# Tuning an antibody against a trout ubiquitin-like domain

The target is the ubiquitin-like domain of ubiquitin-like protein 4A-B from rainbow trout (Oncorhynchus mykiss), and the binder is an antibody Fv.

Target sequence: MILTIKPLKGKECNVQVTEDEKVSMVKELVSERLNIPANQQRLLYKGKALADEYRLSDYSIGPEAKLNLVVRPAGE

Starting antibody: VH: QVQLVQSGAEVAKPGTSVKLSCKASGYTFDDLAIQWVKQRPGQGLEWIGTILDDYGYIGYAQKFQGKATLTADKSSKTVYMHLSSLASEDSAVYYCARNELTKKGSKEYWGQGTSVTVSS VL: DIVMTQSHLSMSTSLGDPVSITCKASQDVRLSLAWYQQKPGQSPRRLIYSASNRSIGVPDRFTGSGAGTDFTFTISSVQAEDLAVYYCQQAYSASETFGGGTKLEIK

Co-folded model of the target and the binder:
């Protein structure tokens, strides 16, 4: 399935994943696509922060879902 | 064709500063996202910092805080690194680089490197 | 900063033999681990990203494995052109770090 990643600033991107994929792997794909270090990423779905150890299916994230990305500068 | 083109070699005296540039070109680069790496002669790689201008993010390695300053100029697609208070340990090759995930996988881009020589 | 430790400064191997290089992180870096190759006089080349994914154009004899703090880079059958220094790098934290490098020598 394709997820849309919407940062607060900058262009959104798409990543291709399965429903079984861990949030940590989604952050790796975003890091490779946008060059944002994984621990500086906060991914949100419908206002909820996603934890690395859980799977997309644990949050009921399905096809064509849109995730918000908040990038935290170093020292926040 | 995607390229990272770095400025030419620098020779500087101790205590002075130098400003290095890295120009990104190519259709797939619509943002300025560049990391910088240092390598002293015969030594390993050291990460200096990363600038993601379109996302308002700059990160530095602790040892380069106050030594290196990263800036960007979107109109020229150029990232700059300013090195201050130059000393002999700053003599090195400095690389700029980025990675990009495509449909076929990840592709890397490296500049050719800029040599900085600090002579006493 | 997260310290990346490569336990061997150098390794010797014979053509066609397998070789494995290890990298240990001082903190959990998830899968945010890359392996670089640098031949003399050249810019580094990233072979592996996200612990186990080969970059475009990287031969399949190069593999990476591991997660968290313990990572391994393997060349299944060493070729003459594999003579290089190999570095791991974590890109998990805002202050990224390289390992010290492992020089591969061929007998």
């Amino acid at each position: 399935m394709i997820l849309t990643i919407k940062p607060l600033k900058g262009k959104e991107c798409n990543v291709q994943v399965t429903e079984d994929e861990k949030v940590s792997m989604v952050k790796e794909l975003v890091s490779e696509r946008l060059n944002i270090p994984a621990n500086q990423q906060r991914l949100l779905y419908k206002g909820k922060a996603l934890a690395d150890e859980y799977r997309l299916s644990d949050y009921s994230i399905g096809p064509e879902a849109k995730l918000n990305l908040v990038v935290r500068p170093a020292g926040e | 064709q995607v390229q990272l083109v770095q400025s030419g070699a620098e020779v500087a005296k101790p205590g002075t500063s130098v400003k290095l540039s890295c120009k990104a070109s190519g259709y797939t680069f619509d943002d300025l996202a560049i990391q910088w790496v240092k390598q002293r002669p015969g030594q390993g790689l050291e990460w200096i910092g990363t600038i993601l201008d379109d996302y308002g993010y700059i990160g530095y390695a602790q040892k380069f805080q106050g030594k290196a300053t990263l800036t960007a100029d979107k109109s020229s697609k150029t990232v700059y690194m300013h090195l201050s208070s130059l000393a002999s340990e700053d003599s090195a090759v400095y690389y700029c680089a980025r990675n990009e995930l495509t449909k076929k996988g990840s592709k890397e881009y490296w500049g050719q490197g800029t040599s900085v020589t600090v002579s006493s | 900063d997260i310290v990346m430790t490569q336990s061997h400064l150098s390794m010797s191997t014979s053509l066609g033999d397998p070789v494995s290089i290890t990298c240990k992180a001082s903190q959990d870096v998830r899968l945010s681990l890359a392996w670089y190759q640098q031949k003399p006089g050249q810019s580094p080349r990233r072979l592996i990203y996200s612990a186990s994914n080969r970059s475009i154009g990287v031969p399949d004899r190069f593999t990476g494995s591991g997660a968290g703090t313990d990572f391994t880079f393997t060349i299944s059958s060493v070729q003459a052109e594999d003579l290089a220094v190999y570095y791991c790098q974590q890109a998990y934290s805002a202050s990224e770090t390289f390992g010290g490098g492992t020089k591969l020598e061929i007998k």

Antibody residues carry the prefix H: for the heavy chain or L: for the light chain, and residues without a prefix belong to the target. Numbering runs sequentially along each chain and follows no antibody scheme.

The site centers on a target helix bearing E28, E32 and R33, the loop from N35 to P37, and a short helical turn from A38 to Q40. Around them lie P7, K9, K11, D52 and the C-terminal stretch containing V71 and A74.

All structures and effects on binding here come from a computer model's assessment of the interface, not from measurement. Each design is compared with the parent sequence, meaning the best one found up to that point.

## 1. H:G56E, H:N99L and L:A94V

Q: What happens when H:G56E, H:N99L and L:A94V are made together?

A: The design ranks far lower, and the parent sequence stays. In the parent, H:N99 makes a backbone hydrogen bond with N35, L:A94 rests against Q40 and A74, and H:G56 has no consistent contact. The model cannot place the variant reliably, so its contacts are unknown, and no single mutation can be blamed.

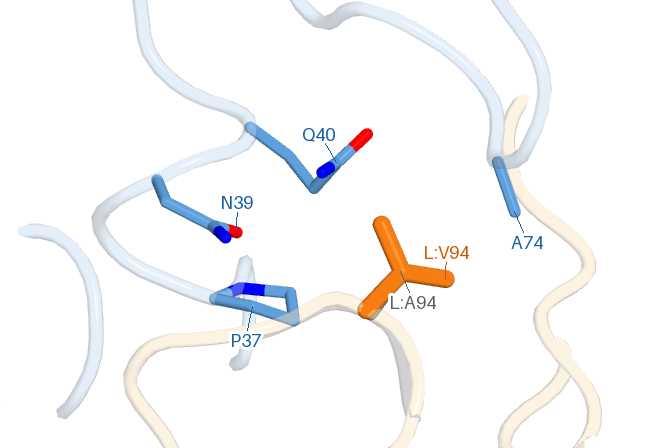
L:A94V overlaid on the parent's pose near P37, N39, Q40 and A74, with the old side chain gray, the new one orange and target residues blue. These views use one predicted model apiece and draw its polar contacts as dashes; the text follows the consensus of the predictions, so the two can differ.

## 2. L:Y49T

Q: How does the framework mutation L:Y49T fare?

A: It is predicted to be harmful and is dropped. Although outside the binding loops, L:Y49 lies against E32 on the target helix. The variant's docking is uncertain, but threonine is plausibly too short to replace the surface that the ring provides.

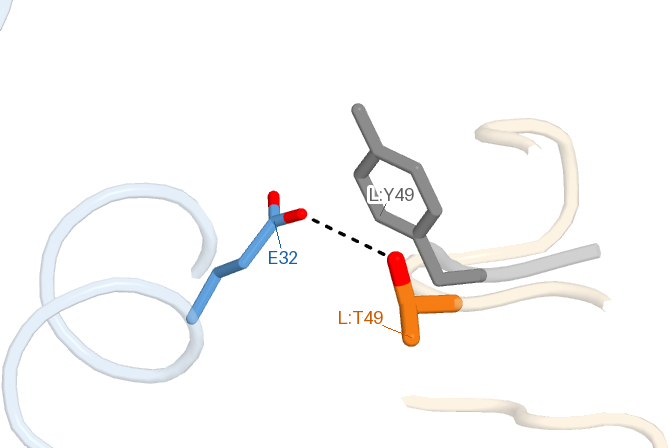
L:Y49T beside target residue E32.

## 3. L:S32Y

Q: What does L:S32Y do in CDR-L1?

A: It ranks lower, so serine stays. L:S32 hydrogen-bonds to E28 through its backbone and its side chain. No dependable structure emerges for the mutant complex. Tyrosine also has a hydroxyl, but carries it at the end of a bulky ring, probably too far out to serve the same carboxylate.

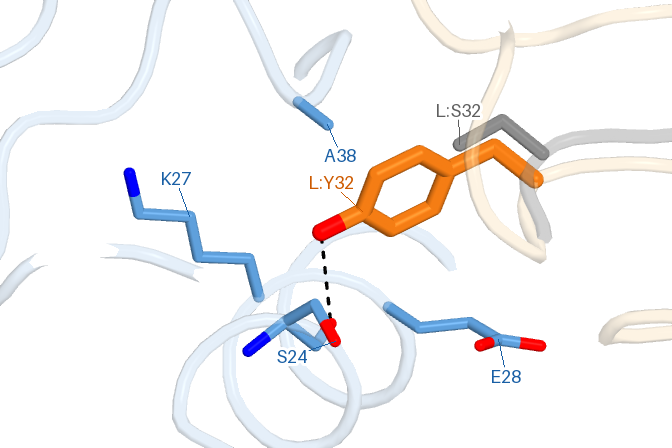
L:S32Y with target residues S24, K27, E28 and A38.

## 4. H:Y55D, H:G56H and L:R30Y

Q: Where does the combination of H:Y55D, H:G56H and L:R30Y rank?

A: Lower than the parent sequence, which is retained. H:Y55 normally nestles against P7, K9, L34 and I36, while L:R30 forms a salt bridge with D52 and H:G56 has no regular partner. The new contacts cannot be read with confidence. Putting a charge on a mostly nonpolar patch and removing a salt bridge could each be costly, but this design does not separate the mutations.

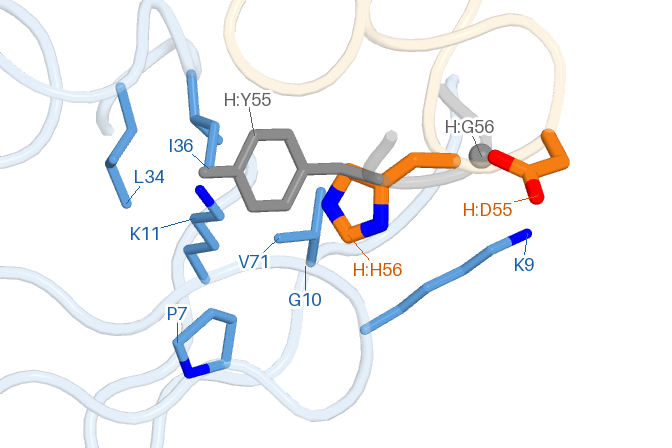
H:Y55D and H:G56H overlaid on the parent's pose, with P7, K9, G10, K11, L34, I36 and V71.

## 5. H:L52E, L:Y92R and L:S93N

Q: What about H:L52E together with L:Y92R and L:S93N?

A: The set is predicted to be harmful and is left behind. In the parent, H:L52 sits against N35 and I36. L:Y92 covers A38 and N39 and pairs its backbone with that of N39, while L:S93 only grazes P37 and N39. The variant has no trustworthy placement, so it is only a guess that the new charges suit these packing positions poorly.

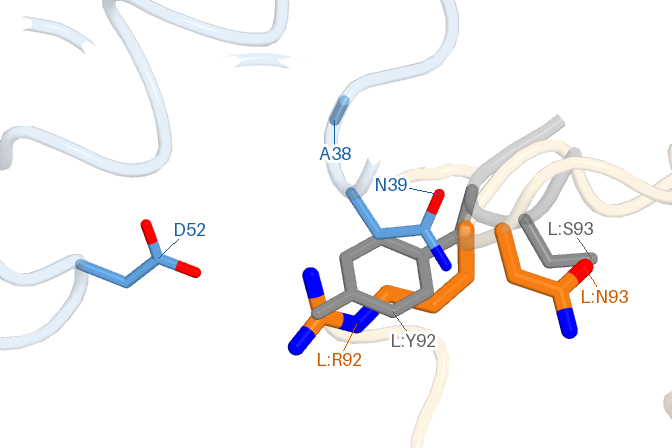
L:Y92R and L:S93N overlaid on the parent's pose near A38, N39 and D52.

## 6. H:Y55W

Q: What comes of exchanging one aromatic residue for another with H:Y55W?

A: The design ranks lower, and tyrosine remains. Tryptophan might seem a natural partner for the patch of P7, K9, L34 and I36 that H:Y55 occupies, yet the model does not settle on a binding geometry. This suggests that ring size or the tyrosine hydroxyl matters here, beyond aromatic character alone.

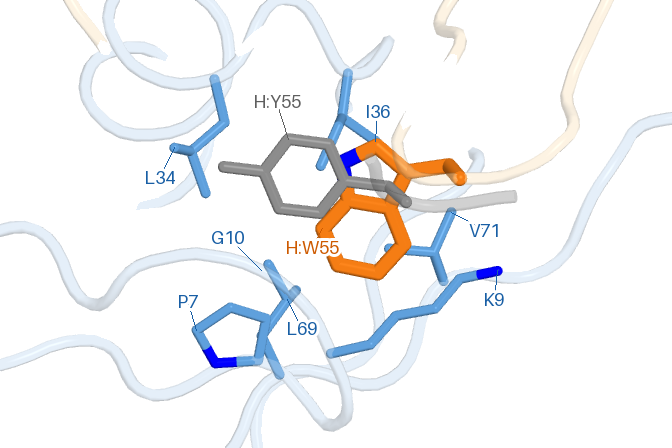
H:Y55W among target residues P7, K9, G10, L34, I36, L69 and V71.

## 7. L:A91R

Q: How does L:A91R in CDR-L3 fare?

A: It ranks far higher and becomes the parent sequence. Alanine only brushes P37 and A38, and arginine makes similarly light contact with S31, P37 and A38. Next door, L:Y92 gains a backbone-to-backbone hydrogen bond with A38. Arginine may help seat the loop against the helical turn, though its own contacts do not explain so large a gain.

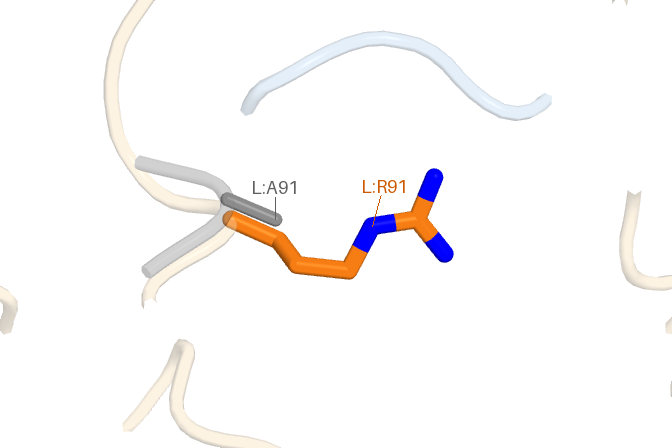
L:A91R, with no target residue close enough to be drawn.

## 8. H:A33G, H:L101F and L:L31E

Q: What is the joint effect of H:A33G, H:L101F and L:L31E?

A: The combination is predicted to be helpful, and all three mutations carry forward. H:G33 gives up alanine's contact with N35. H:F101 lies against E32 and R33 as leucine does, but lacks its backbone hydrogen bond to R33. L:E31 meets M25, whereas the leucine it replaces meets E28.

Elsewhere, H:Y55 gains a hydrogen bond to the K11 backbone and L:S50 closes against E28, while L:S32 loses its backbone bond to E28. The benefit may come from a broader resettling of the interface, and cannot be assigned to one mutation.

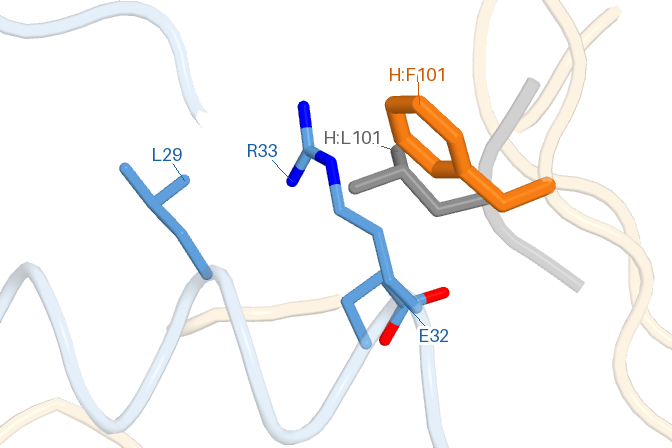
H:L101F with target residues L29, E32 and R33.

## 9. H:S106T

Q: What does an added methyl group do in H:S106T?

A: The design ranks lower and is set aside. Like serine, threonine touches E32 and hydrogen-bonds to it. The differences lie nearby: H:N99 loses a hydrogen bond to E32, and L:R91 gains one to N35. The methyl may disturb the polar network around E32 even though the residue's own contacts survive.

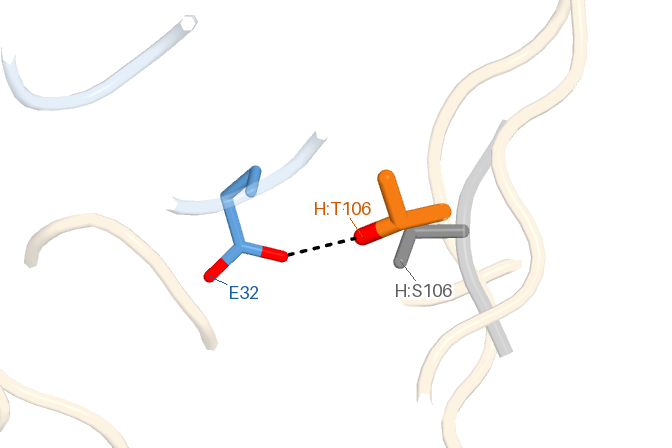
H:S106T beside target residue E32.

## 10. H:L52N

Q: What follows from the polar substitution H:L52N?

A: It ranks higher and joins the parent sequence. Leucine's packing against N35 and I36 gives way to a hydrogen bond from asparagine to the L34 backbone. CDR-H1 also engages: H:F29 leans on R33, H:D31 forms a salt bridge with R33, and H:G33 makes a backbone hydrogen bond to N35.

In exchange, H:Y55 loses its packing with K9 and I36, and H:Y57 with A74. A short, neutral amide seems well suited to this exposed backbone. It can donate a hydrogen bond, which the charged glutamate side chain in design 5 cannot.

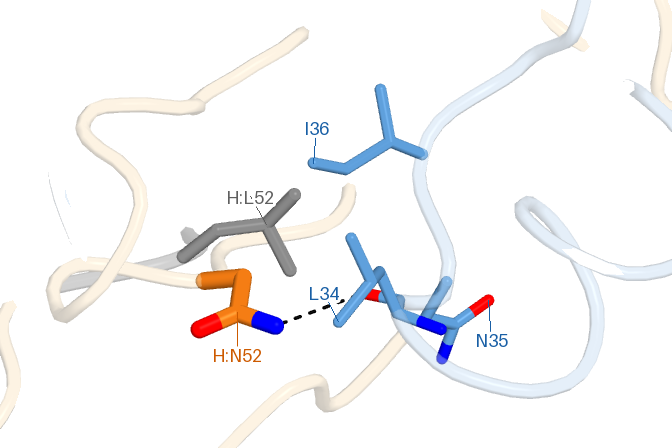
H:L52N with target residues L34, N35 and I36.

## 11. H:I34T, H:K103Y and L:S32A

Q: How do H:I34T, H:K103Y and L:S32A perform as a group?

A: They are predicted to be harmful together, and none is kept. L:A32 still touches E28 but cannot make serine's side-chain hydrogen bond. H:T34 skims N35 just as isoleucine does, and H:Y103 loses lysine's faint contact with Q16.

L:R30 picks up S24, but the H:F29 contact with R33, the H:D30 salt bridge with K11 and the H:D53 backbone bond to K9 all disappear. Losing the serine hydroxyl is a plausible cause, in line with design 3, though the heavy-chain mutations may contribute.

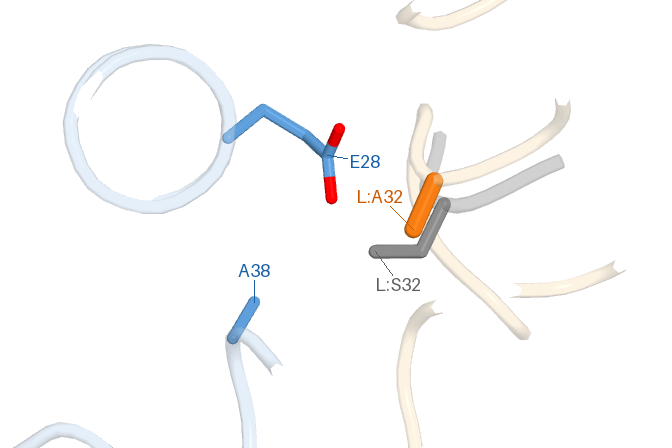
L:S32A with target residues E28 and A38.

## 12. L:Y92Q

Q: Where does L:Y92Q leave the design?

A: It ranks lower, so tyrosine is retained. L:Y92 lies over A38 and N39 and bonds to both, backbone to backbone, whereas glutamine keeps only the packing with N39. L:R91 trades its hydrogen bond to N35 for a salt bridge with E32, H:G33 loses its bond to N35, and H:S106 no longer presses against E32. The ring probably holds the CDR-L3 backbone in position, which would explain how a side-chain change removes main-chain bonds.

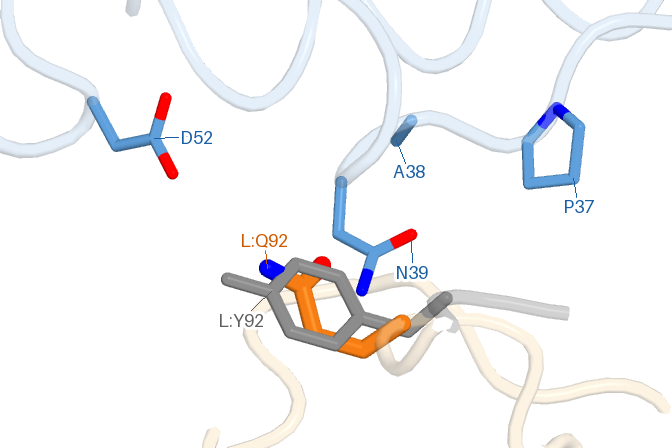
L:Y92Q with target residues P37, A38, N39 and D52.

## 13. H:T50D

Q: What is the effect of H:T50D in CDR-H2?

A: The mutation is predicted to be harmful, and the parent sequence stands. Threonine fits against N35, while aspartate only grazes N35 and P37. H:D30 gains packing with K11 as H:Y55 loses it, and R33 loses its contacts with H:F29 and H:D31. A carboxylate is costly to strip of water, and this uncharged loop probably offers little in return.

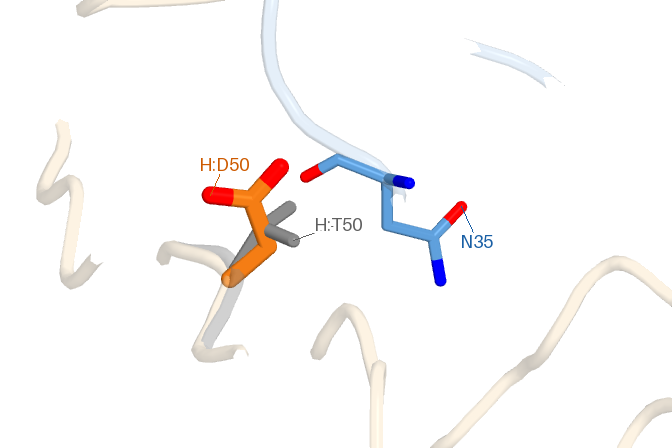
H:T50D beside target residue N35.

## 14. H:D30K

Q: What does the charge reversal H:D30K bring?

A: A lower ranking, so aspartate stays. H:D30 forms a salt bridge with K11, but lysine finds no lasting partner. H:F29 and H:D31 let go of R33, and H:G33 of N35. New contacts from H:Y55 to I36 and from H:N99 to E32 and N35 apparently do not compensate. With K11 and R33 facing it, CDR-H1 seems better served by negative charge.

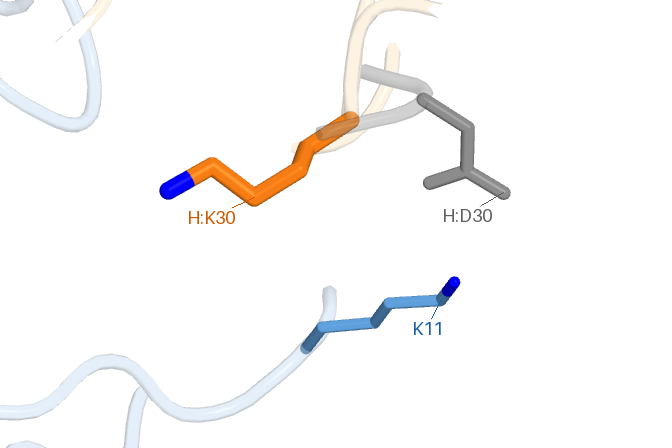
H:D30K beside target residue K11.

## 15. H:I34S

Q: How does H:I34S fare in CDR-H1?

A: It ranks lower and is not adopted. Both isoleucine and serine make only glancing contact with N35, so direct contacts do not explain the result. H:Y55 gains packing with I36, H:N99 a hydrogen bond to N35 and L:S32 a backbone bond to E28, but H:F29, H:D31 and H:G33 again lose their hold on R33 and N35. Isoleucine may support the loop from within, which would also fit the CDR-H1 losses seen with threonine in design 11.

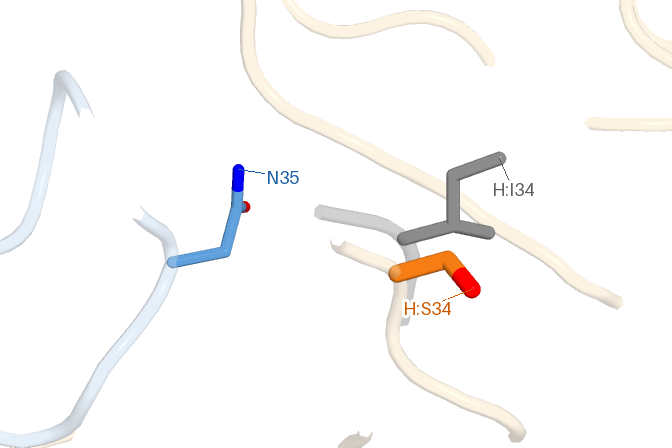
H:I34S beside target residue N35.

## The best design

The best sequence comes from design 10 and carries H:A33G, H:L52N, H:L101F, L:L31E and L:A91R. It ranks far higher than the starting antibody, and its interface is predicted with confidence.

Final antibody: VH: QVQLVQSGAEVAKPGTSVKLSCKASGYTFDDLGIQWVKQRPGQGLEWIGTINDDYGYIGYAQKFQGKATLTADKSSKTVYMHLSSLASEDSAVYYCARNEFTKKGSKEYWGQGTSVTVSS VL: DIVMTQSHLSMSTSLGDPVSITCKASQDVRESLAWYQQKPGQSPRRLIYSASNRSIGVPDRFTGSGAGTDFTFTISSVQAEDLAVYYCQQRYSASETFGGGTKLEIK

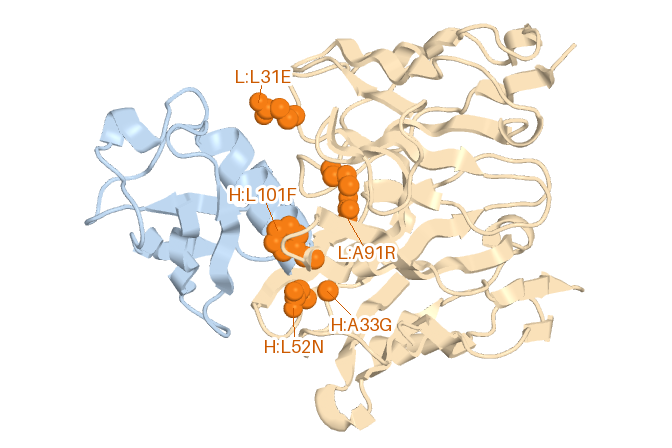
The whole final complex, with the target pale blue, the antibody pale orange and side chains that differ from the start as orange spheres.

## What this target wants from a binder

Along the main helix, the predictions favor small hydrogen-bond donors flanked by aromatic rings. L:S32 and L:S50 bond to E28. H:N99 and H:S106 bond to E32, which also pairs with L:R46 and lies against L:Y49 and H:F101.

Around the edge, they favor complementary charges: H:D30 with K11, H:D31 with R33, L:E31 with K22 and L:R30 with D52. From L34 to N39, the preferred design combines hydrogen bonds from H:G33, H:N52 and L:R91 with the backbone pairing and ring of L:Y92. The largely nonpolar surface of P7, L34, I36, P37 and V71 takes the tyrosines H:Y55 and H:Y57. Of the retained mutations, only L:A91R and H:L52N are predicted to be helpful as single changes, with the others supported as a group.

The predictions argue against removing the rings of L:Y49 or L:Y92, enlarging L:S32, H:Y55 or H:S106, reversing the charge of H:D30, or putting an acid at H:T50. They also favor keeping the hydrophobic H:I34, which hardly meets the target but may position the residues that do.